# Shaping a minibinder for Pneumocystis RecQ-mediated genome instability protein 1

The target is RecQ-mediated genome instability protein 1 from Pneumocystis, or possibly one domain of it. Its binding site combines a patch of hydrophobic side chains with loops that offer charged residues and exposed backbone.

Target sequence: MNLRAEKVLKFLESKFLYVHLNWVEETLHQIDVSLNDKQLEQQIIQYLLNSDIKKSLTFQSCLPADIFDKHNQVLPGPYCLQIIHVQDIGISIFNQLEYLEQFDESGTIKSYNVIWNNLSDIDDDEILDTDKPASKKFCKLLLEDSSGLCVWAIEHKPIKHIHIGINLGTKILLKNILVLRGVLILNPSNITFLGGQIFELNKNYFPSGLKNQLKSALYNMNI

The starting design is a 64-residue minibinder: SDEKEQVKILLELLEQIVEAVEDEEIAKEARELGERVKDNIKNVKDKEIKEEGLKEVEKILDKL

Predicted structure:
């Protein structure tokens, strides 16, 4: 193990990120050798946050293997997890679809939507009537650790980073997390957002893939 | 309806959590979840779905 790899391992470990040595060595080959230590740390963090943690992290920050047997317990952590699915159960599917219509295929807000949102004349009774201004998002997440263990979590109190359209593969750190019947109960004090994504999961996801998921769910309701 | 399904999902979630509670400190968390579920149900437009949903929340919380 060379001196750069050892420095990187110690730096990441200070942040509760326990990486495979071979992952570090492979990643360092992609990074400019002339970078100073601070620049190296910034680059290595970005590579890690954009990785699939099943390939990059050891099992040291994994959930307990018996998490589904846990009930009425506070688990100290820390746990490093990635978000692989988000469902808003606090907003109707119809209103989520209306929200998604403001984005183009690349996920950028359409420039004419500012004008559309200010029009009060034609379709606006259905749009203006309720659900945009006071949307009460209430998300359910599927979280994955580096072993591939998946667990459901609920947004018990509002957490501003969590919404439909968050990048899939976003890395989080959980501490002092309450478990009830194998479900994690998330409060803002228990979660640190590290960022990142898994590119393959987000390809064609927002907004088109998500729209298709919601349309399919709406069609399958016998309405 | 879309709103009926939304309320059903919220009530099922709340009931699962309330039934898991075994001590008073965790019961406080479940009551707070119940208030958040009520806030979501209050935004439902259909008056019958809203009123029935709010009544069901109170029945679930009474199990605490």
């Amino acid at each position: 193990m060379n001196l750069r790899a050892e420095k990187v391992l110690k730096f990441l470990e200070s942040k509760f990120l326990y990486v495979h040595l071979n992952w570090v060595e492979e990643t360092l080959h992609q990074i400019d050798v002339s970078l100073n230590d601070k620049q190296l740390e910034q680059q290595i963090i970005q590579y890690l946050l954009n990785s699939d943690i099943k390939k990059s992290l050891t099992f040291q920050s994994c959930l307990p293997a018996d998490i589904f047997d846990k009930h009425n317990q506070v688990l100290p952590g820390p746990y490093c997890l990635q978000i692989i699915h988000v469902q808003d159960i606090g907003i109707s599917i119809f209103n989520q679809l209306e929200y998604l219509e403001q984005f183009d295929e690349s996920g950028t807000i359409k420039s004419y939507n500012v004008i559309w949102n200010n029009l009060s004349d034609i379709d606006d009774d259905e749009i203006l009537d309720t659900d945009k201004p006071a949307s009460k998002k209430f998300c359910k997440l599927l979280l994955e650790d580096s072993s591939g263990l998946c667990v459901w979590a609920i947004e018990h109190k509002p957490i501003k980073h969590i919404h439909i359209g968050i990048n899939l593969g976003t890395k989080i750190l959980l501490k002092n997390i309450l478990v009830l019947r194998g479900v994690l109960i998330l409060n803002p004090s228990n979660i640190t957002f590290l960022g990142g994504q898994i590119f393959e999961l987000n390809k064609n996801y927002f907004p088109s893939g998500l729209k298709n998921q919601l349309k399919s769910a709406l069609y399958n309701m016998n309405i | 309806s879309d709103e009926k399904e939304q309320v059903k999902i919220l009530l099922e979630l709340l009931e699962q959590i309330v039934e898991a509670v075994e001590d008073e400190e965790i019961a406080k968390e479940a009551r707070e979840l119940g208030e958040r579920v009520k806030d979501n149900i209050k935004n439902v437009k259909d008056k019958e779905i809203k009123e029935e949903g709010l009544k069901e929340v109170e029945k679930i919380l009474d199990k605490l």

The binder lays two helices across the site. The first runs from the target's Met221, past Ile89 and Phe138, to Arg181. The second returns past the target's Leu178 and His156 toward Lys136.

Each candidate edits the working design, meaning the best binder so far, and is judged against it. All structures and binding effects here come from computation rather than measurement.

## 1. L10I+I26V+E32D

The L10I+I26V+E32D variant is predicted to be a far weaker binder than the working design. Before the edits, Leu10 rests on the target's Ile89 and Phe138, Ile26 meets its Leu178 and Leu180, and Glu32 forms a salt bridge with its Lys157.

Afterward, the binder cannot be placed reliably. These conservative swaps alter branching or shorten reach, which may spoil the fit, but no single edit can be blamed.

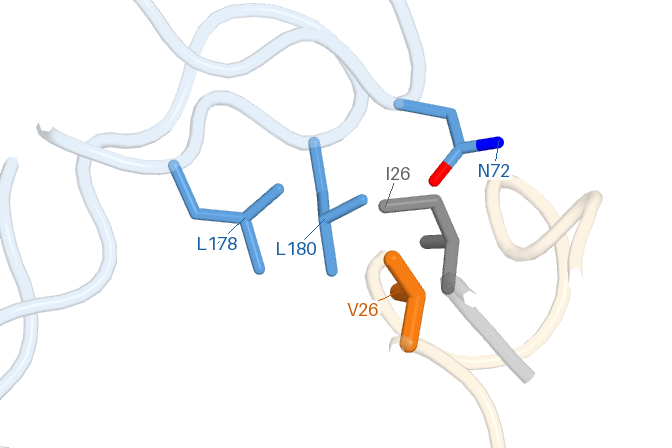
I26V is shown near target Asn72, Leu178 and Leu180, with the old side chain gray, the new one orange and target residues blue. Only one of the repeated predictions is pictured each time, with dashes for its possible hydrogen bonds; a bond that most other predictions lack is treated as absent in the text.

## 2. E5I

Looking at E5I, the predicted binding verdict is unfavorable. On the first helix, Ile5 lies against the target's Met221 just as Glu5 does. Elsewhere, the binder gains packing with target Phe94 and Ile154, but its Leu33 leaves target His156 and its Asn40 loses a hydrogen bond to target Gly90. A greasier partner for methionine apparently fails to make up for what glutamate provides.

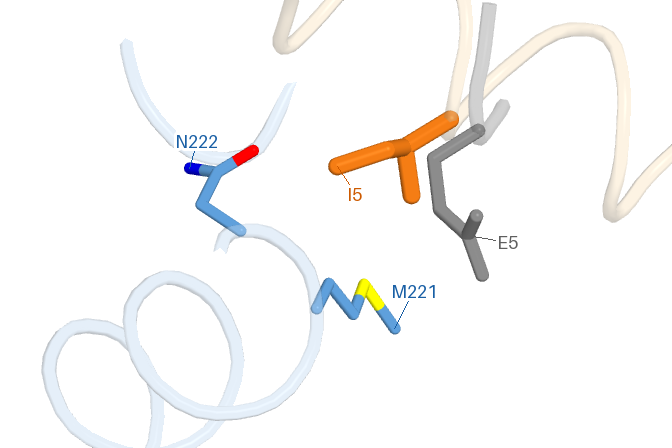
E5I is shown beside target Met221 and Asn222.

## 3. I17M+I26W+R36K

With I17M+I26W+R36K installed, the binder is expected to prove far inferior. Met17 and Trp26 both keep contact with target Leu180, though Trp26 trades target Leu178 for Asn72.

On the second helix, Arg36 hydrogen-bonds to the target backbone at Lys137, Glu155 and His156 and forms a salt bridge with Glu155. Lys36 loses that bridge and the Lys137 bond. The binder's Asn40 also loses its hydrogen bonds, and its Glu19 a salt bridge. Lysine keeps the charge but lacks arginine's broad fan of hydrogen-bond donors, a plausible contributor to the drop.

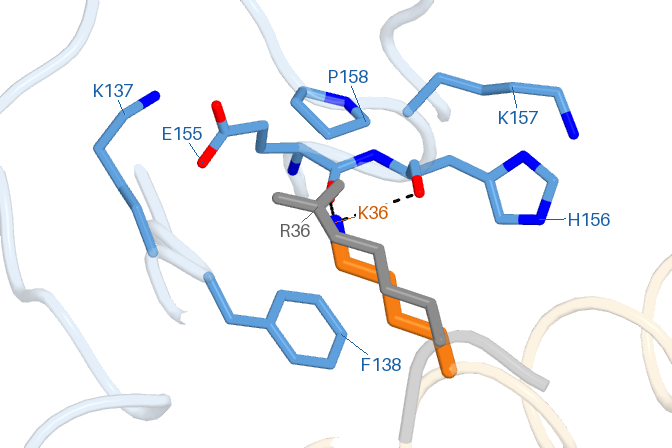
R36K is shown among target Lys137, Phe138, Glu155 and His156.

## 4. Q6V

The computed effect of Q6V on binding, judged against the working design, is a large reduction. Gln6, on the first helix, hydrogen-bonds to the backbone of target Gly90, whereas Val6 simply rests against target Gly90 and Ser92. Besides lacking a polar tip, valine is short and branches close to the backbone, so it may suit both this gap and the helix poorly.

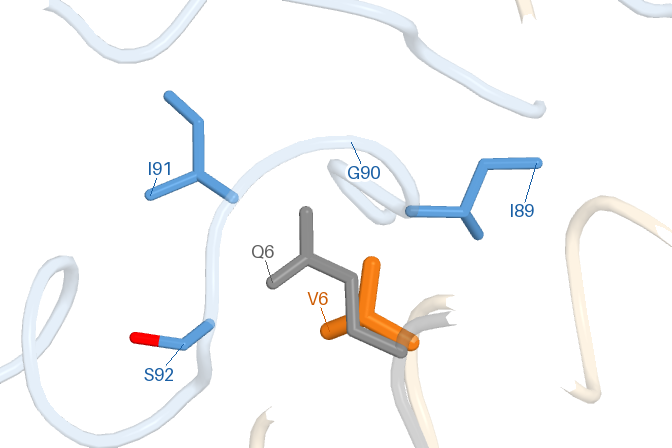
Q6V is shown against the target loop from Ile89 to Ser92.

## 5. Q16F

The Q16F variant is predicted to be a stronger binder than the working design. Gln16, on the first helix, only grazes target Arg181. Phe16 settles against target Arg181 and Val183 and adds a backbone hydrogen bond with Arg181. The ring probably helps by covering the valine and the arginine's hydrocarbon stem, surface that glutamine leaves largely unused. Q16F joins the working design.

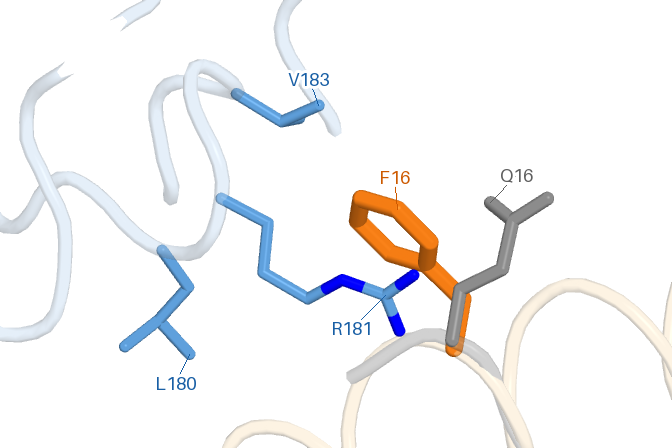
Q16F is shown with target Leu180, Arg181 and Val183.

## 6. Q6M+E19D+E22D

For Q6M+E19D+E22D, the modelled binding verdict is favorable. Met6 gives up glutamine's hydrogen bonds to the target backbone and lies along target Gly90, Ile91 and Ser92. Asp19 loses the salt bridge to target Arg181. In the binder's connecting loop, Asp22 keeps a hydrogen bond to target Asn72 while letting go of His71.

The edits share the credit, and all are carried forward. Since methionine also lacks glutamine's hydrogen bonds, valine's earlier trouble at position 6 looks more like a matter of shape.

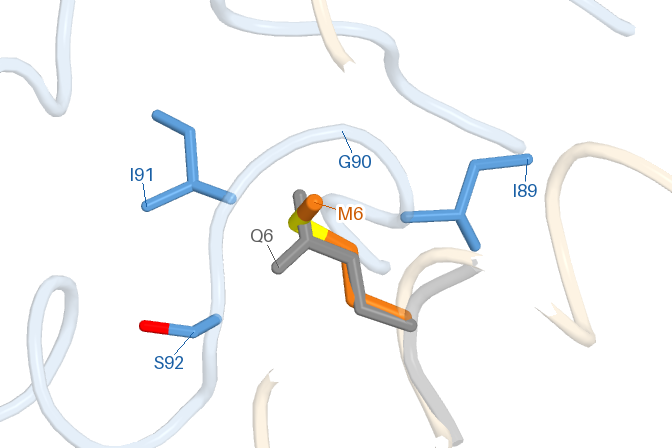
Q6M is shown alongside target Ile89, Gly90, Ile91 and Ser92.

## 7. D2S+I9F+A20T

With D2S+I9F+A20T in place, the binder is predicted to be markedly inferior. At the start of the first helix, Ser2 retains aspartate's hydrogen bonds to the backbone of target Ile93 and Phe94, but swaps packing against target Ser92, Ile93 and Leu218 for Phe94.

Phe9 still meets target Ile89, Thr20 adds contact with target His71 and Leu180, and the binder's Phe16 loses its backbone hydrogen bond. The lost charge at position 2 or the added bulk at 9 and 20 could be responsible.

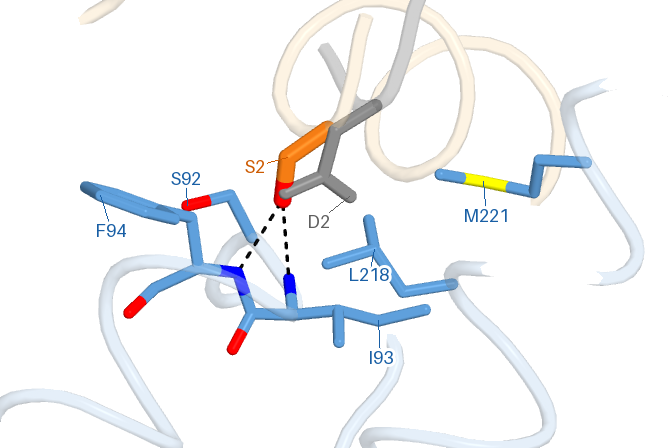
D2S is shown near target Ser92, Ile93, Phe94 and Leu218.

## 8. I9N+E12D+I26V

The predicted effect of I9N+E12D+I26V on binding is roughly neutral. Asn9 touches target Ile89 as isoleucine does, and position 12 has no lasting contact either way. Val26 keeps target Asn72 and Leu180 but no longer reaches Leu178.

These positions seem to have some latitude, which suggests that I26V is not the main problem in candidate 1. The working design stays unchanged.

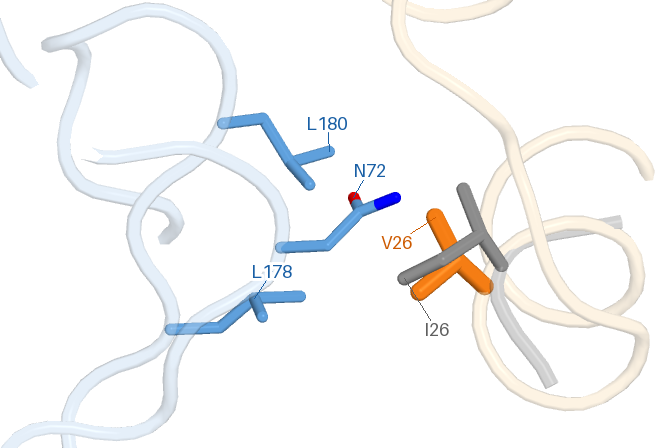
I26V is shown with target Asn72, Leu178 and Leu180.

## 9. L10W+L13Y+E29N

The L10W+L13Y+E29N variant is computed to bind much more weakly than the working design. Leu10 and Leu13 sit a turn apart on the first helix and together cover target Ile89, Phe138 and Ile154, while Glu29 hydrogen-bonds to target His156.

No dependable bound arrangement emerges after the edits. Large aromatic rings may overcrowd a patch that leucines fit well, though Asn29 could also contribute.

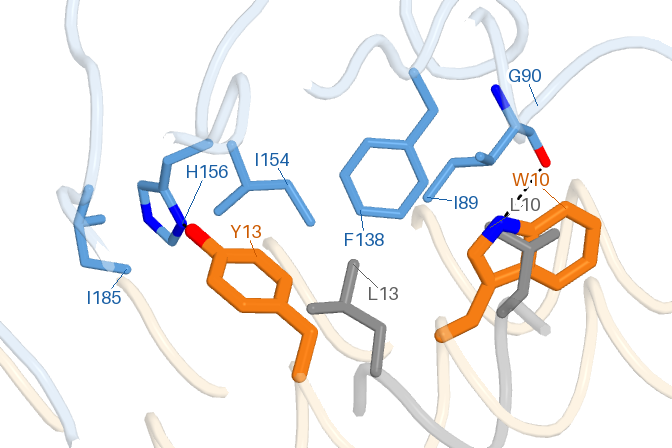
L13Y and L10W are shown by target Ile89, Phe138 and Ile154.

## 10. L13A+R36A+N40L

Looking at L13A+R36A+N40L, the predicted verdict is strongly unfavorable. The binder's placement becomes uncertain, so only the old contacts offer clues. Alanine cannot match Leu13's reach toward target Phe138 and Ile154, or Arg36's polar network. Leucine lacks the amide with which Asn40 bonds to the backbone of target Gly90 and Lys136. The candidate probably loses hydrophobic and polar anchors together.

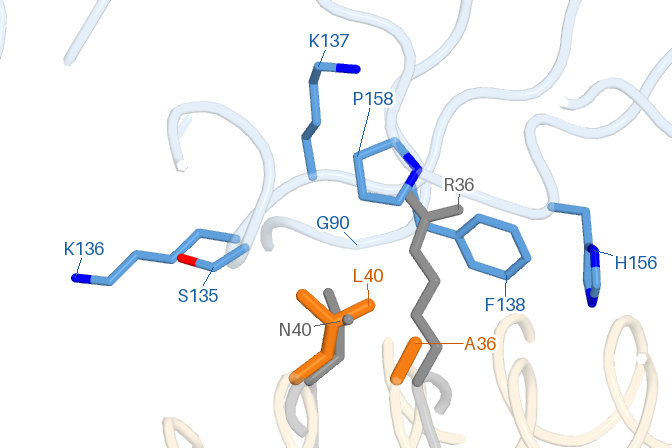
R36A and N40L are shown near target Gly90, Lys136, Lys137, Phe138 and His156.

## 11. S1V+D19W+A20Q

Carrying S1V+D19W+A20Q, the binder is expected to prove far inferior. It adopts a different pose, with position 1 brushing target Lys140 instead of Met221. Neither Trp19 nor Gln20 holds a steady contact, whereas Ala20 tucks against target Arg181 and makes a backbone hydrogen bond with target His71. The end of the first helix may be too close to the target for so much bulk.

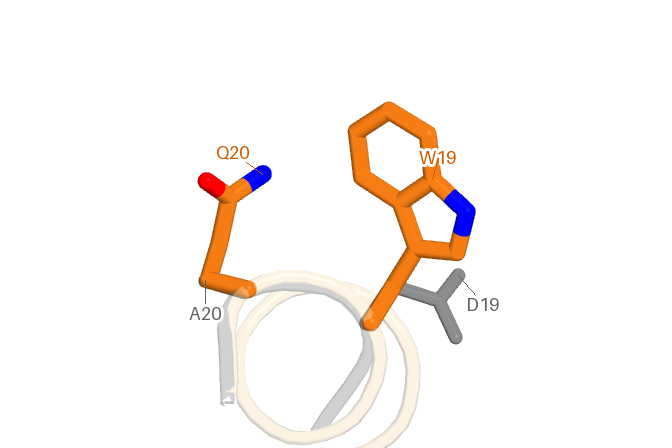
A20Q and D19W are shown with the old binder laid onto the new pose and no target residue near enough to draw.

## 12. L13R+E32Q+L33V

The modelled effect of L13R+E32Q+L33V on binding is a steep reduction, and the complex has no trustworthy structure. Arg13 brings a charge to the position facing target Phe138 and Ile154, where burying it is likely to be costly. Gln32 cannot form glutamate's salt bridge with target Lys157, and Val33 shortens a side chain that meets target Phe138 and His156, so the blame may be shared.

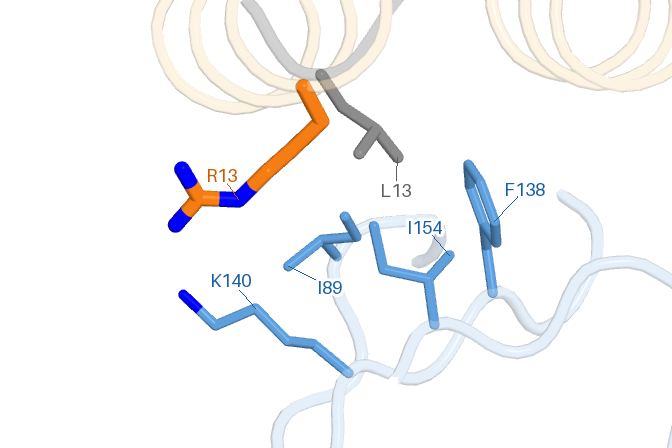
L13R is shown among target Ile89, Phe138, Lys140 and Ile154.

## 13. E5N

The E5N variant is predicted to be a far weaker binder than the working design. Asn5 still lies against target Met221, so the contacts do not explain the result. Both isoleucine and asparagine remove a negative charge near the start of a helix, where it tends to be stabilizing. That, or longer-range electrostatics, might account for the preference for glutamate.

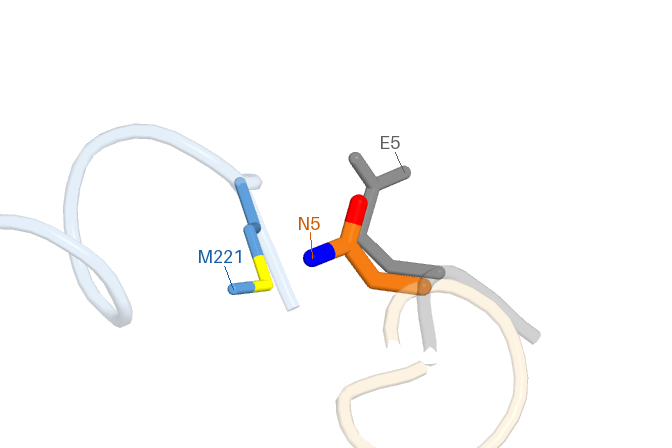
E5N is shown next to target Met221.

## 14. E25S+E29I+L33I

For E25S+E29I+L33I, the computed binding verdict is favorable. The edits all lie on the second helix, where position 25 stays clear of the target. Ile29 gives up a hydrogen bond to target His156 but still presses against it, and Ile33 keeps His156 while leaving target Phe138.

The binder's Glu32 switches from its salt bridge with target Lys157 to hydrogen bonding and packing with His156, and contacts shift along the first helix too. Nonpolar cover plus a polar partner may suit the histidine ring, although no edit is tested alone. All three enter the working design.

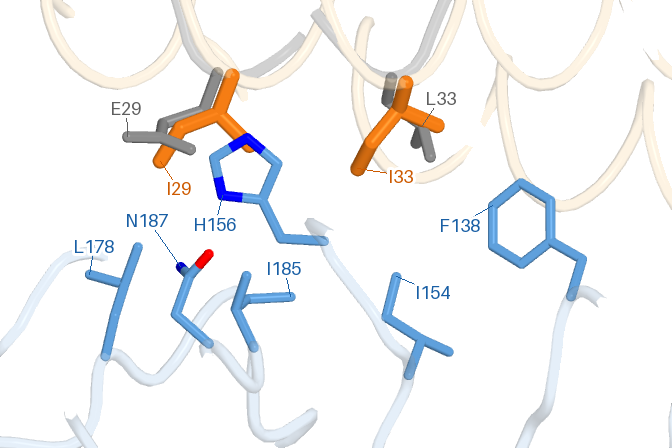
E29I and L33I are shown around target His156, with Phe138 and Ile154 also drawn.

## 15. R36H+N40P+N43G

With R36H+N40P+N43G installed, the binder is predicted to be much inferior. His36 loses the hydrogen bond to the backbone of target Glu155, Pro40 loses those to target Gly90 and Lys136, and Gly43 loses the one to target Ala134. Proline and glycine also tend to destabilize helices, so the edits may undermine the second helix along with its contacts.

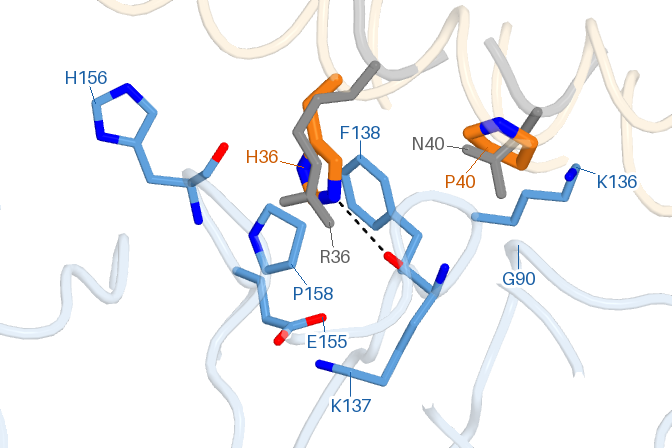
R36H and N40P are shown with target Gly90, Lys136, Lys137, Glu155 and His156.

## 16. E32Y+R36Y+N43S

The expected effect of E32Y+R36Y+N43S on binding, judged against the working design, is a large reduction. Tyr32 leans on target His156 and Lys157 without glutamate's hydrogen bond. Tyr36 keeps arginine's packing against target Phe138 and Pro158 but bonds to the target backbone only at Lys137, and Ser43 makes no lasting contact. Aromatic packing seems a poor substitute for the hydrogen bonds along this stretch.

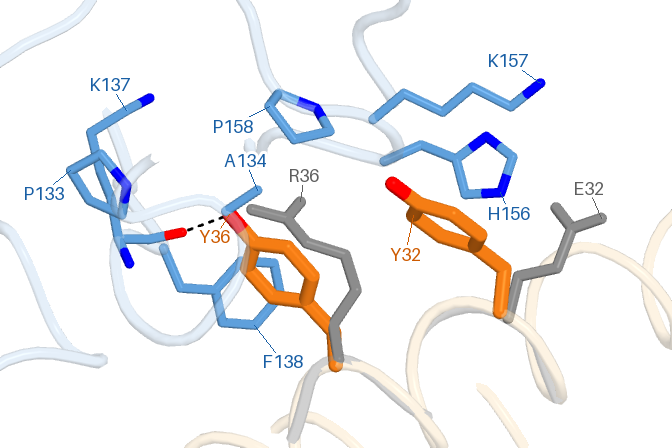
R36Y and E32Y are shown near target Lys137, Phe138, His156, Lys157 and Pro158.

## The final design

The best design overall is candidate 14: SDEKEMVKILLELLEFIVDAVDDESIAKIAREIGERVKDNIKNVKDKEIKEEGLKEVEKILDKL

It carries Q6M+Q16F+E19D+E22D+E25S+E29I+L33I. Its interface is modelled with confidence, and it is predicted to bind far better than the starting design.

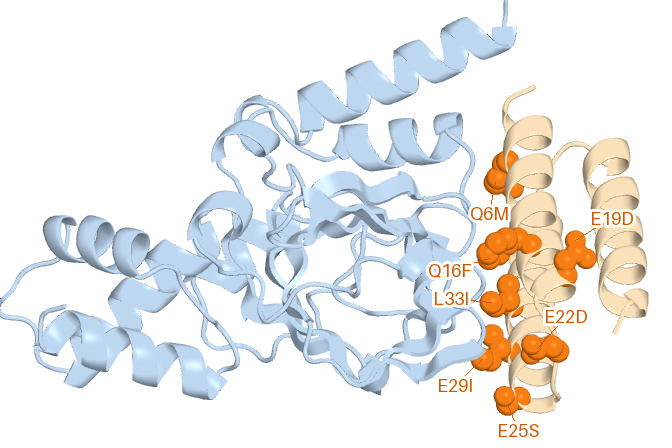
The whole final complex is shown with the target pale blue, the binder pale orange and side chains that differ from the start as orange spheres.

## What this target wants from a binder

At the center, the predictions favor medium-sized aliphatic side chains, with binder Leu10 and Leu13 over target Ile89, Phe138 and Ile154. Around them, they favor Phe16 against target Arg181 and Val183, the only gain traced to a single edit, and a long, flexible residue at position 6 beside target Gly90. Binder Ile29 and Ile33 against target His156 are favored as part of a group.

The favored polar contacts mostly engage the target's backbone. Binder Asp2 bonds to target Ile93 and Phe94, while binder Arg36, Asn40 and Asn43 fasten the second helix. Glutamate is preferred at binder position 5, whereas the salt bridges to target Arg181 and Lys157 appear dispensable.

The predictions argue against valine at binder position 6 and isoleucine or asparagine at 5. With less certainty, because those edits come in groups, they also discourage large rings at 10 and 13, a charged or tiny residue at 13, bulk at 19 and 20, helix breakers at 40 and 43, and replacing Arg36.